Q: Let's talk about a designed minibinder, 74 residues long, and the patch it is modelled against on the MPN domain-containing protein from Rhodospirillales. Here are the two sequences.

Target sequence: MTAGPPIRLTRAVLGAVCAHARAALPAECCGLLLGPAGAPVLADEAVASANLAPAGGLDAFEIDTALHLALQRRARDAGRRILGLYHSHPGGLPIPSARDRAGAWDHGLVWLIVGDGGIVRAWRPGVHGFTEAAVEVDP

Starting binder sequence: MSVRELVRELLAELQAALRSGSSSRRELRNDADDAQLLARIASYRSGRGDPRWEREVNELKALARELERRIRRQ

Predicted starting complex, target first:
Amino acid sequence: MTAGPPIRLTRAVLGAVCAHARAALPAECCGLLLGPAGAPVLADEAVASANLAPAGGLDAFEIDTALHLALQRRARDAGRRILGLYHSHPGGLPIPSARDRAGAWDHGLVWLIVGDGGIVRAWRPGVHGFTEAAVEVDP
Amino acid sequence: MSVRELVRELLAELQAALRSGSSSRRELRNDADDAQLLARIASYRSGRGDPRWEREVNELKALARELERRIRRQ
Repeated sequence: MTAGPPIRLTRAVLGAVCAHARAALPAECCGLLLGPAGAPVLADEAVASANLAPAGGLDAFEIDTALHLALQRRARDAGRRILGLYHSHPGGLPIPSARDRAGAWDHGLVWLIVGDGGIVRAWRPGVHGFTEAAVEVDP
Repeated sequence: MSVRELVRELLAELQAALRSGSSSRRELRNDADDAQLLARIASYRSGRGDPRWEREVNELKALARELERRIRRQ
């Protein structure tokens, strides 16, 4: 059962997320997804975060808290919002790990996960774990 | 600056704004949103076994509650 409507991305966002995942290898990359406030959900901006996870971010990610708050403030001033986050699984599947489940404290955020080969899938965290959402890429 | 020091500085900023008594309803809502985000971050860090975050969690939750009360009086 899929959770709610699909997640729409611009092609620029998809490209930026995948490029960041490639550039960060062998570490995980991470960042935040922004778009217009309200419906429909469309991520039209990706903002890269430094990966502040220990051990060089090889198997974990942690978004920079200062960036996160700054983006929340900037987004609302511009009539926008943080829609979600993205991170990568170097050499792995674009599927939430156990660590991802433990770290999904904000159930209002959509997660994009970039797996090996640049395969991107989207997930919505909830009380019973992650549910996959379809990804639609705008031209 | 450490993440905890940053959160403490932002908490103080939000508390000072509340004490000023001059915030609009929109500003109070913005501050409540910021306090909620910081509380979620602090709660995550506290759950990783760092007791220093417990004070920040308590203070941020108290701040969020007071901001909500002020919004309702407007």

What chemical problem does this site pose?

A: It asks for two things at once. Much of the patch is helical, and it offers greasy or aromatic surface through the target's Ala66, Leu69 and Trp105. Close by stand the target's Arg73 and Arg76, which bring positive charge, with Gln72 between them and Glu62 adding a negative charge elsewhere. A binder has to bury the greasy part and still answer the charges. The starting design does this with its first two helices. Bear in mind that both the structures and the verdicts here are computed, not measured: each one rests on how a structure prediction model judged the interface.

Q: The first step is D33E, on the binder's helix 2. I would appreciate it if you could let me know whether this substitution tends to improve or spoil binding to the target.

A: It is predicted to improve it, so Glu33 joins the parent sequence. Asp33 makes a hydrogen bond from its backbone to the target's Gln72, and Glu33 keeps that bond. What is new is a salt bridge to the target's Arg76. The likely reason is reach: glutamate carries the same charge as aspartate on a longer side chain.

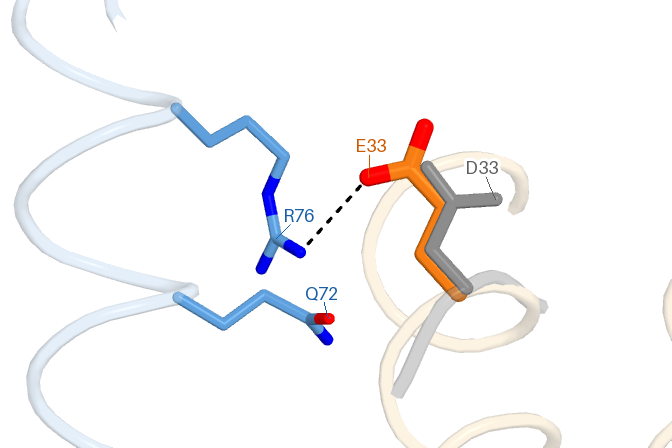
Close-up of D33E, with the old side chain in gray, the new one in orange and the target's Gln72 and Arg76 in blue. In every panel, a dashed line is a polar contact in that particular model; the discussion ignores those that don't recur across predictions.

Q: Now take L37Q, further along helix 2. Would this variant outcompete the parent sequence for the target?

A: No, the prediction is that it loses, and the parent sequence stands. Leu37 packs against the target's His68, Leu69, Gln72 and Trp105. Gln37 still touches the last three and gains a hydrogen bond to His68, but elsewhere the binder's Leu10 and Asp34 stop packing on Leu69, and Glu33 loses its backbone hydrogen bond to Gln72. A polar side chain probably pays a price for being buried among greasy neighbors, and one new hydrogen bond does not seem to cover it.

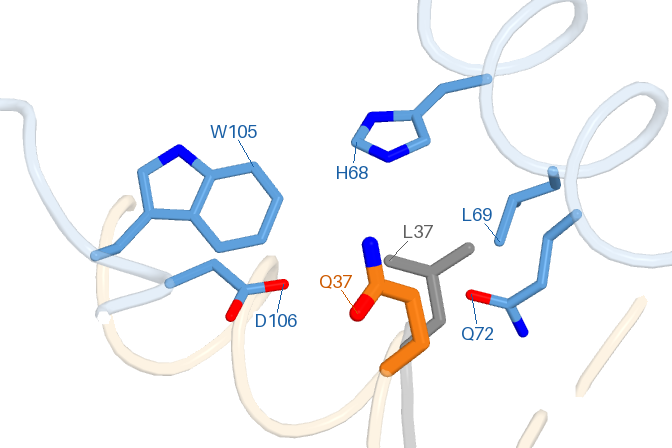
Close-up of L37Q with the target's His68, Leu69, Gln72, Trp105 and Asp106.

Q: The next step is Q74M, at the very last residue of the binder, in a loop. What's the binding verdict?

A: Indifferent: no real change in predicted binding, so the mutation is not kept. Neither Gln74 nor Met74 has a steady contact with the target. A side chain that meets nothing has little obvious way to matter to the interface.

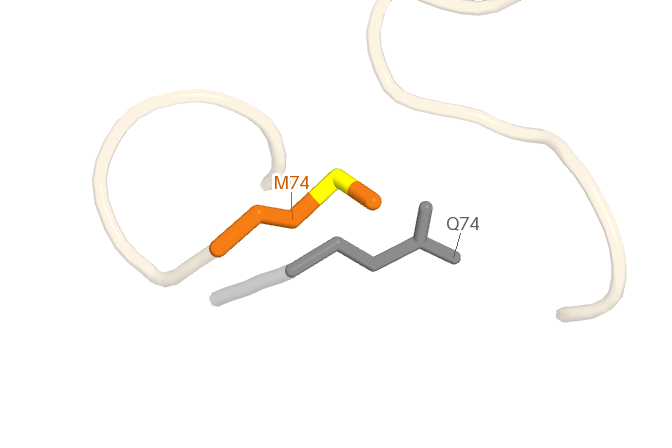
Close-up of Q74M, where no target residue is close enough to be drawn.

Q: Imagine a version of this binder that differs from the parent sequence only by E33N. How would its affinity for the target compare?

A: Much lower, according to the prediction, and the parent sequence keeps Glu33. Asn33 holds on to the backbone hydrogen bond with the target's Gln72, but the salt bridge to Arg76 is gone. Asparagine is polar yet uncharged, so it cannot replace that ion pair. The size of the drop suggests that the charge at position 33 matters a good deal.

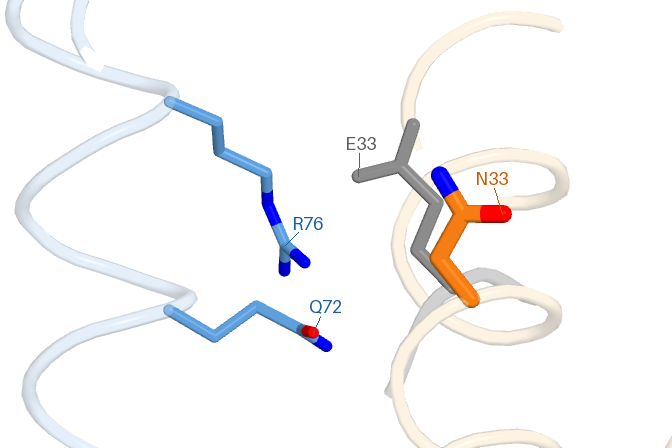
Close-up of E33N with the target's Gln72 and Arg76.

Q: Two mutations come together this time, D34W and I41Y, both on helix 2. Would the pair help or hurt the interaction with the target?

A: Hurt, by the model's reckoning, and neither is carried forward. Asp34 forms salt bridges with the target's Arg73 and Arg76 and a hydrogen bond with Gln72. Trp34 packs over the same residues, and over Leu69, but has no charge to offer. Tyr41 keeps Ile41's packing on Thr65 and Trp105 and adds a hydrogen bond to Thr65. Meanwhile Glu33 loses both its contacts, and the binder's Asn30 loses its hydrogen bond to Arg76. Lost charge pairing is a reasonable suspect, though the step cannot say which mutation does the damage.

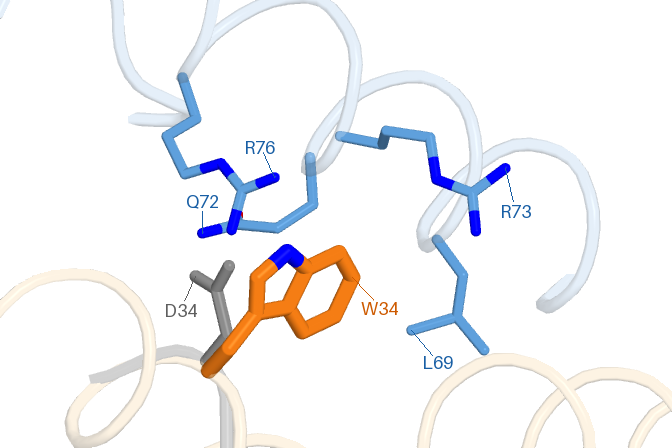
Close-up of D34W with the target's Leu69, Gln72, Arg73 and Arg76, the old binder laid onto the new pose.

Q: Another pair: L10F on helix 1 and D34E on helix 2. Do they tend to improve or spoil binding?

A: They are expected to spoil it, so the parent sequence is unchanged. Leu10 packs on the target's Leu69, whereas Phe10 has no steady contact. Glu34 keeps only the salt bridge with Arg73, giving up the one with Arg76 and the hydrogen bond with Gln72. Some packing appears elsewhere, from the binder's Glu33, Leu38 and Ile41, without rescuing the prediction. Both new side chains are larger than the old ones and may fit less well, but the two effects are not separated here.

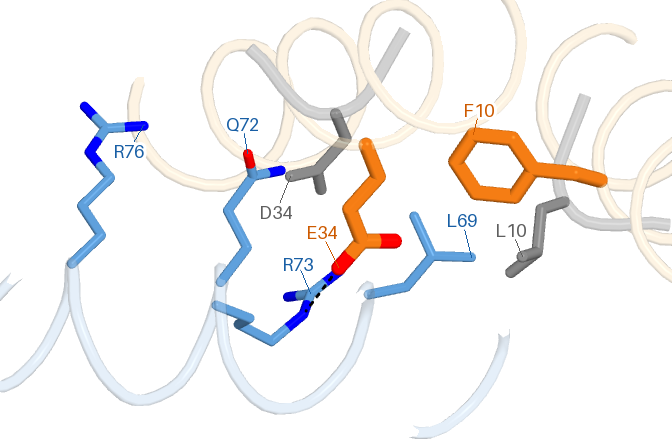
Close-up of D34E and L10F with the target's Leu69, Gln72, Arg73 and Arg76.

Q: Next, D34R together with R40M, again both on helix 2. Would this double mutant outcompete the parent sequence?

A: No, it is predicted to lose by a wide margin, and both mutations are dropped. The model does not settle on a trustworthy arrangement for this variant, so its new contacts cannot be read. In the parent sequence, Asp34 pairs with the target's Arg73 and Arg76, while Arg40 packs on Trp105 and forms a salt bridge with Asp106. Arg34 would bring positive charge towards two arginines, which should repel. That is a plausible cause, but the part played by Met40 remains unknown.

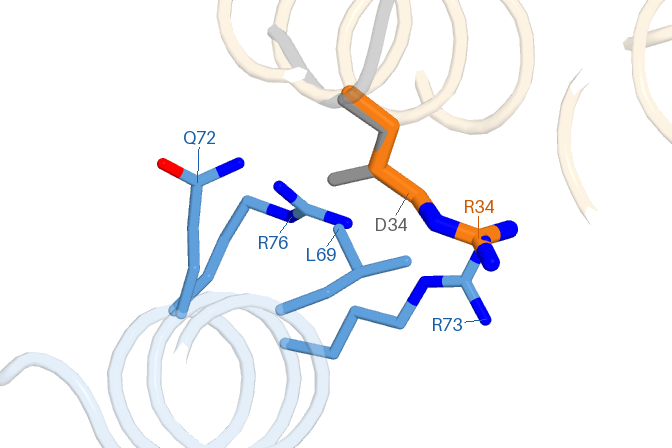
Close-up of D34R with the target's Leu69, Gln72, Arg73 and Arg76, the variant laid onto the earlier design's pose.

Q: Then R40Q by itself. What's the binding verdict?

A: Indifferent: predicted binding is about level, and Arg40 stays. Gln40 makes only slight contact with the target's Trp105 and Asp106, where Arg40 packs on the first and pairs with the second. The ion pair with Asp106 therefore seems to contribute little to this prediction, even though it looks attractive on paper.

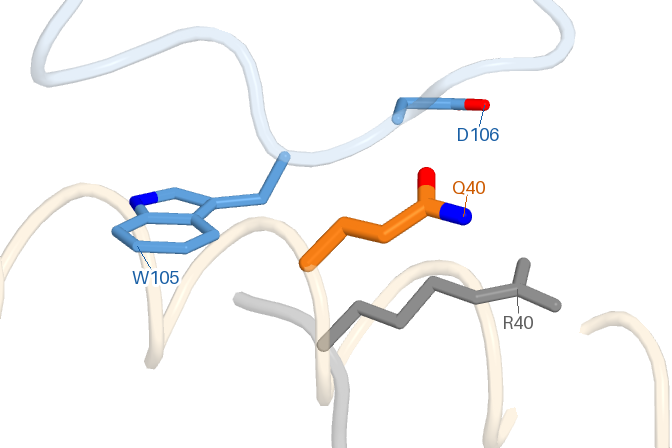
Close-up of R40Q with the target's Trp105 and Asp106.

Q: Back to position 33, now with E33V. How would the affinity of that version compare with the parent sequence's?

A: Far lower, the model predicts, so Glu33 is retained. Val33 has only a fleeting contact with the target's Gln72 and Arg76, and both the backbone hydrogen bond and the salt bridge disappear. Valine is greasy and uncharged, a poor partner for an arginine. Like the asparagine tried earlier, it removes the negative charge.

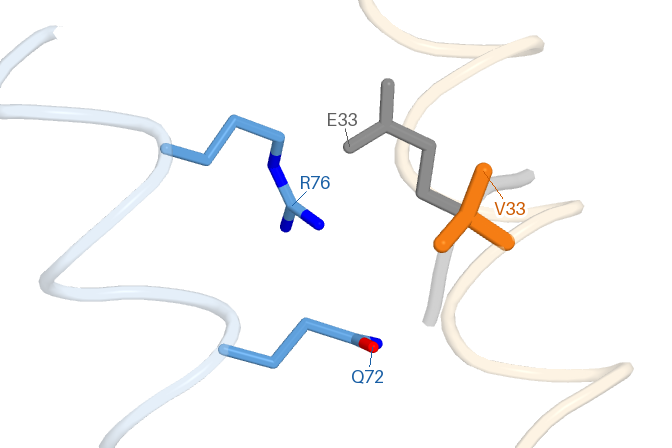
Close-up of E33V with the target's Gln72 and Arg76.

Q: And L37H? Would it help or hurt the interaction with the target?

A: Hurt, and badly, in the prediction; Leu37 remains. His37 still packs on the target's His68, Leu69 and Gln72 and gains a hydrogen bond to Gln72. It no longer packs on Trp105, however, and neither does the binder's Ile41, while Glu33 loses its backbone hydrogen bond. As with glutamine here, a polar side chain seems a poor stand-in for a greasy one, even when it finds a hydrogen bond.

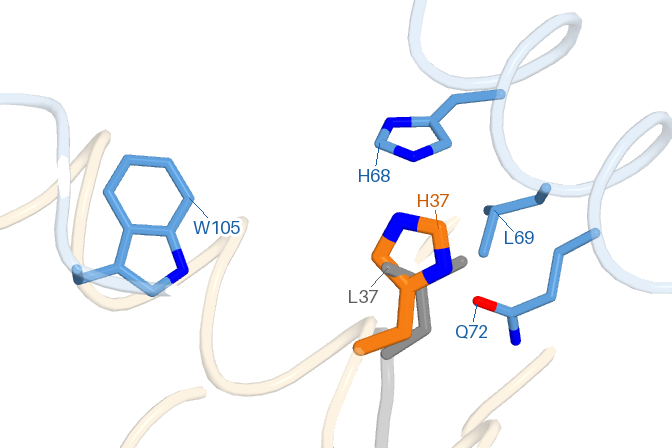
Close-up of L37H with the target's His68, Leu69, Gln72 and Trp105.

Q: The next step joins L10N on helix 1 with L37A on helix 2. Does the pair tend to improve or spoil binding?

A: It is predicted to spoil it severely, and the parent sequence is kept. No reliable pose comes out, so there are no new contacts to compare. What is at stake is the packing of Leu10 on the target's Leu69 and the broader packing of Leu37 on His68, Leu69, Gln72 and Trp105. Asparagine is polar and alanine is small, so both probably give up greasy contact, but the loss cannot be divided between them.

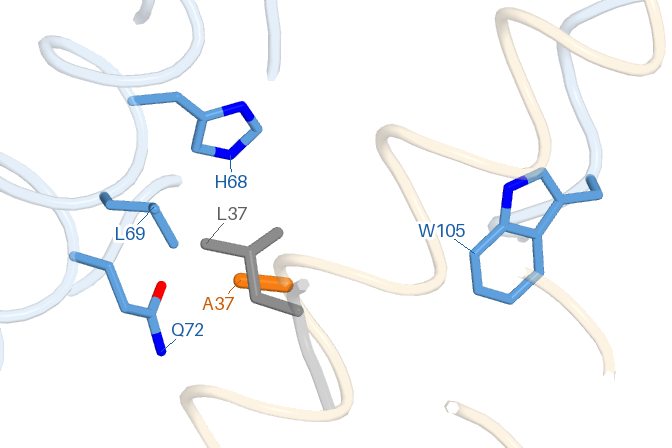
Close-up of L37A with the target's His68, Leu69, Gln72 and Trp105.

Q: Now R45L, towards the far end of helix 2. Would this variant outcompete the parent sequence?

A: Yes, plausibly it would: the prediction is for better binding, and Leu45 is carried forward. This one is surprising, because Arg45 forms a salt bridge with the target's Glu62 and Leu45 merely packs against that residue. Around it, the binder's Arg40 swaps its salt bridge with Asp106 for a side-chain hydrogen bond to the backbone of Trp105, and Ile41 gains packing on His68, while Leu10 loses its packing on Leu69. The contacts do not fully account for the gain; perhaps a greasy side chain simply suits this edge better than a charged one.

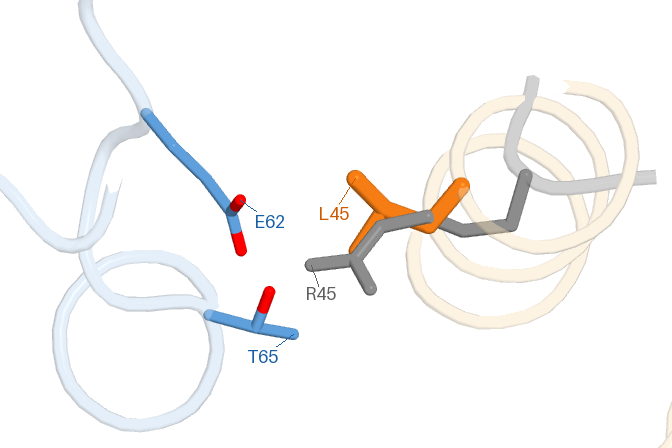
Close-up of R45L with the target's Glu62 and Thr65.

Q: With Leu45 in place, the next two mutations are L10G on helix 1 and N30D near the start of helix 2. What's the binding verdict?

A: Strongly unfavorable: much weaker predicted binding, and neither is kept. The variant's pose is not dependable, so its contacts go unread. In the parent sequence, Leu10 now only grazes the target's Arg73, while Asn30 packs on Arg76 and hydrogen-bonds to it. Glycine has no side chain to pack and tends to loosen helices, which might explain the drop, but this step alone cannot assign the blame.

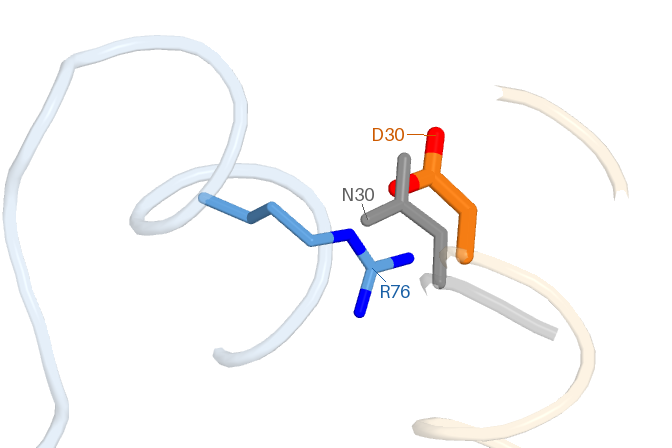
Close-up of N30D with the target's Arg76.

Q: So imagine a version that differs from the parent sequence only by N30D. How would its affinity compare?

A: Comparable, roughly unchanged in the prediction, so Asn30 stays. Asp30 still packs on the target's Arg76 and trades the hydrogen bond for a salt bridge, while Arg40 loses its hydrogen bond to the backbone of Trp105. Either way Arg76 has a suitable partner. This also suggests that L10G accounts for most of the harm in the previous pair.

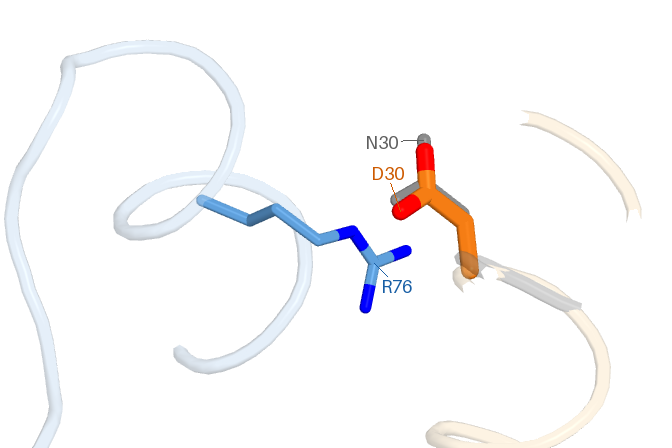
Close-up of N30D as a single mutation, with the target's Arg76.

Q: D34E now comes on its own. Would it help or hurt the interaction with the target?

A: Hurt, with a large predicted loss, and Asp34 is kept. The model gives no firm pose for Glu34, so what replaces the old contacts is unclear. Asp34 has salt bridges to the target's Arg73 and Arg76, a hydrogen bond to Gln72 and packing on Leu69. The charge is unchanged, so the extra length is the likely problem. The same swap that pays off at position 33 fails one residue later.

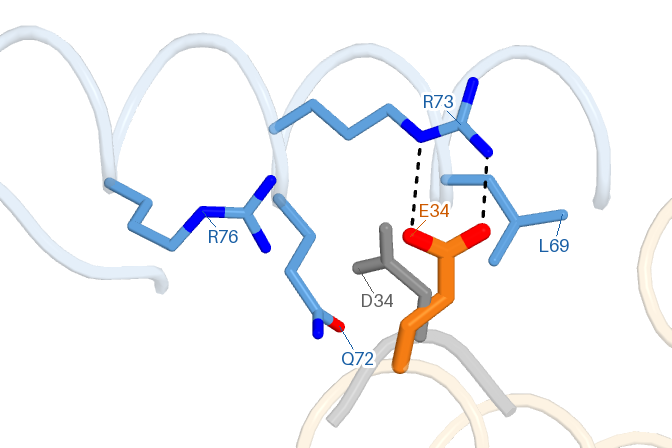
Close-up of D34E with the target's Leu69, Gln72, Arg73 and Arg76.

Q: The next pair is L38V and Y44N, both on helix 2. Do these tend to improve or spoil binding?

A: They are predicted to improve it, and both enter the parent sequence. Val38 packs on the target's Leu69, where Leu38 only brushes Thr65. Asn44 keeps the packing on Trp105 but gives up Tyr44's contact with Gly103. Leu10 regains its packing on Leu69, and Val3 loses its own on Thr65. Smaller side chains may let the helices settle more closely, though the two mutations are never tested apart.

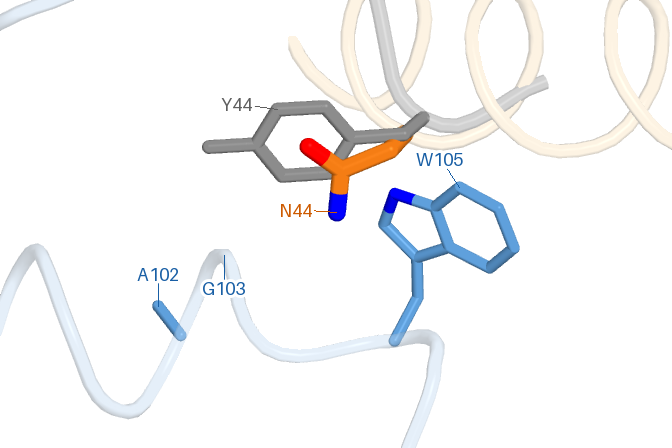
Close-up of Y44N with the target's Ala102, Gly103 and Trp105.

Q: Then V3P, near the start of helix 1. Would it outcompete the parent sequence?

A: No, plausibly it would lose: predicted binding is weaker, and Val3 stays. Both side chains touch the target's Glu62 and Thr65 only lightly. Elsewhere Leu6 gains packing on Leu69 and Leu10 loses it. Those contacts explain little, but proline is rigid and may disturb how the helix begins.

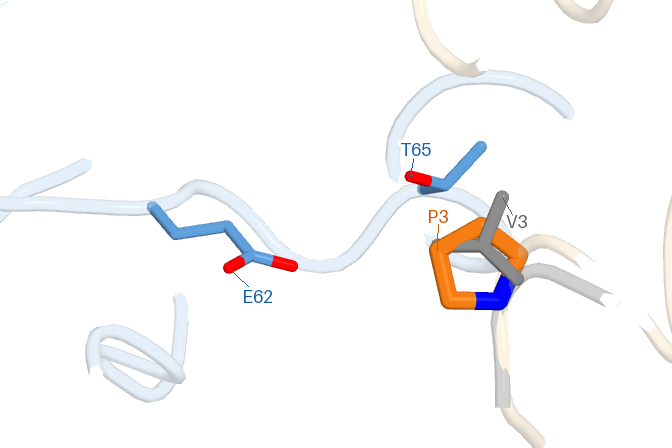
Close-up of V3P with the target's Glu62 and Thr65.

Q: And N30D once more, this time with V57I on helix 3. What's the binding verdict?

A: Indifferent: no real change in predicted binding, so the parent sequence stands. Asp30 again packs on the target's Arg76 and swaps a hydrogen bond for a salt bridge. Neither Val57 nor Ile57 has a steady contact with the target, which fits the flat result.

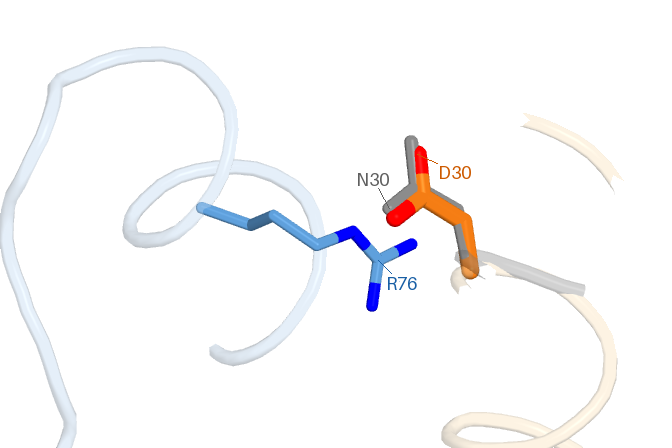
Close-up of N30D with the target's Arg76.

Q: Which design comes out on top, then?

A: The parent sequence as it now stands, carrying D33E, R45L, L38V and Y44N. It is predicted to bind far better than the starting design, with a confidently modelled interface. Whether it truly binds remains unknown.

Best binder sequence: MSVRELVRELLAELQAALRSGSSSRRELRNDAEDAQLVARIASNLSGRGDPRWEREVNELKALARELERRIRRQ

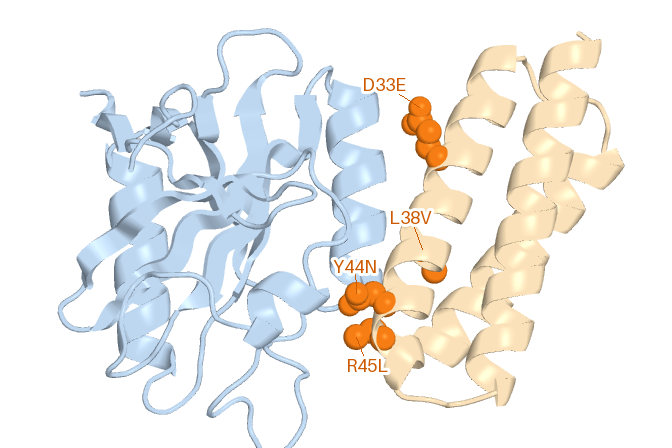
The whole final complex, with the target in pale blue, the binder in pale orange and the side chains that differ from the start as orange spheres.

Q: What does this target want from a binder?

A: The predictions favor negative charge placed exactly on helix 2. Position 33 wants glutamate, long enough to reach the target's Arg76; aspartate, asparagine and valine all do worse. Position 34 wants the shorter aspartate, set between Arg73 and Arg76. Glutamate alone is costly there, and tryptophan and arginine fare badly too, though only in company with other mutations. Position 30 is more forgiving, since asparagine and aspartate both satisfy Arg76.

The greasy part calls for leucine at position 37, against His68, Leu69 and Gln72. Glutamine and histidine both lose there despite new hydrogen bonds, and alanine fails alongside L10N. Leucine at position 10 also looks worth keeping, although every replacement is tried with a partner. Leucine beats arginine at position 45, and valine at 38 with asparagine at 44 works as a pair.

What to avoid is polar side chains at position 37, the loss of negative charge at 33, and proline at position 3. Positive charge facing the target's arginines is a sensible thing to avoid as well, though its one test is a mixed one. Position 74, out of contact, offers little to gain, and an appealing salt bridge, such as Arg40 with Asp106 or Arg45 with Glu62, is no guarantee of better predicted binding.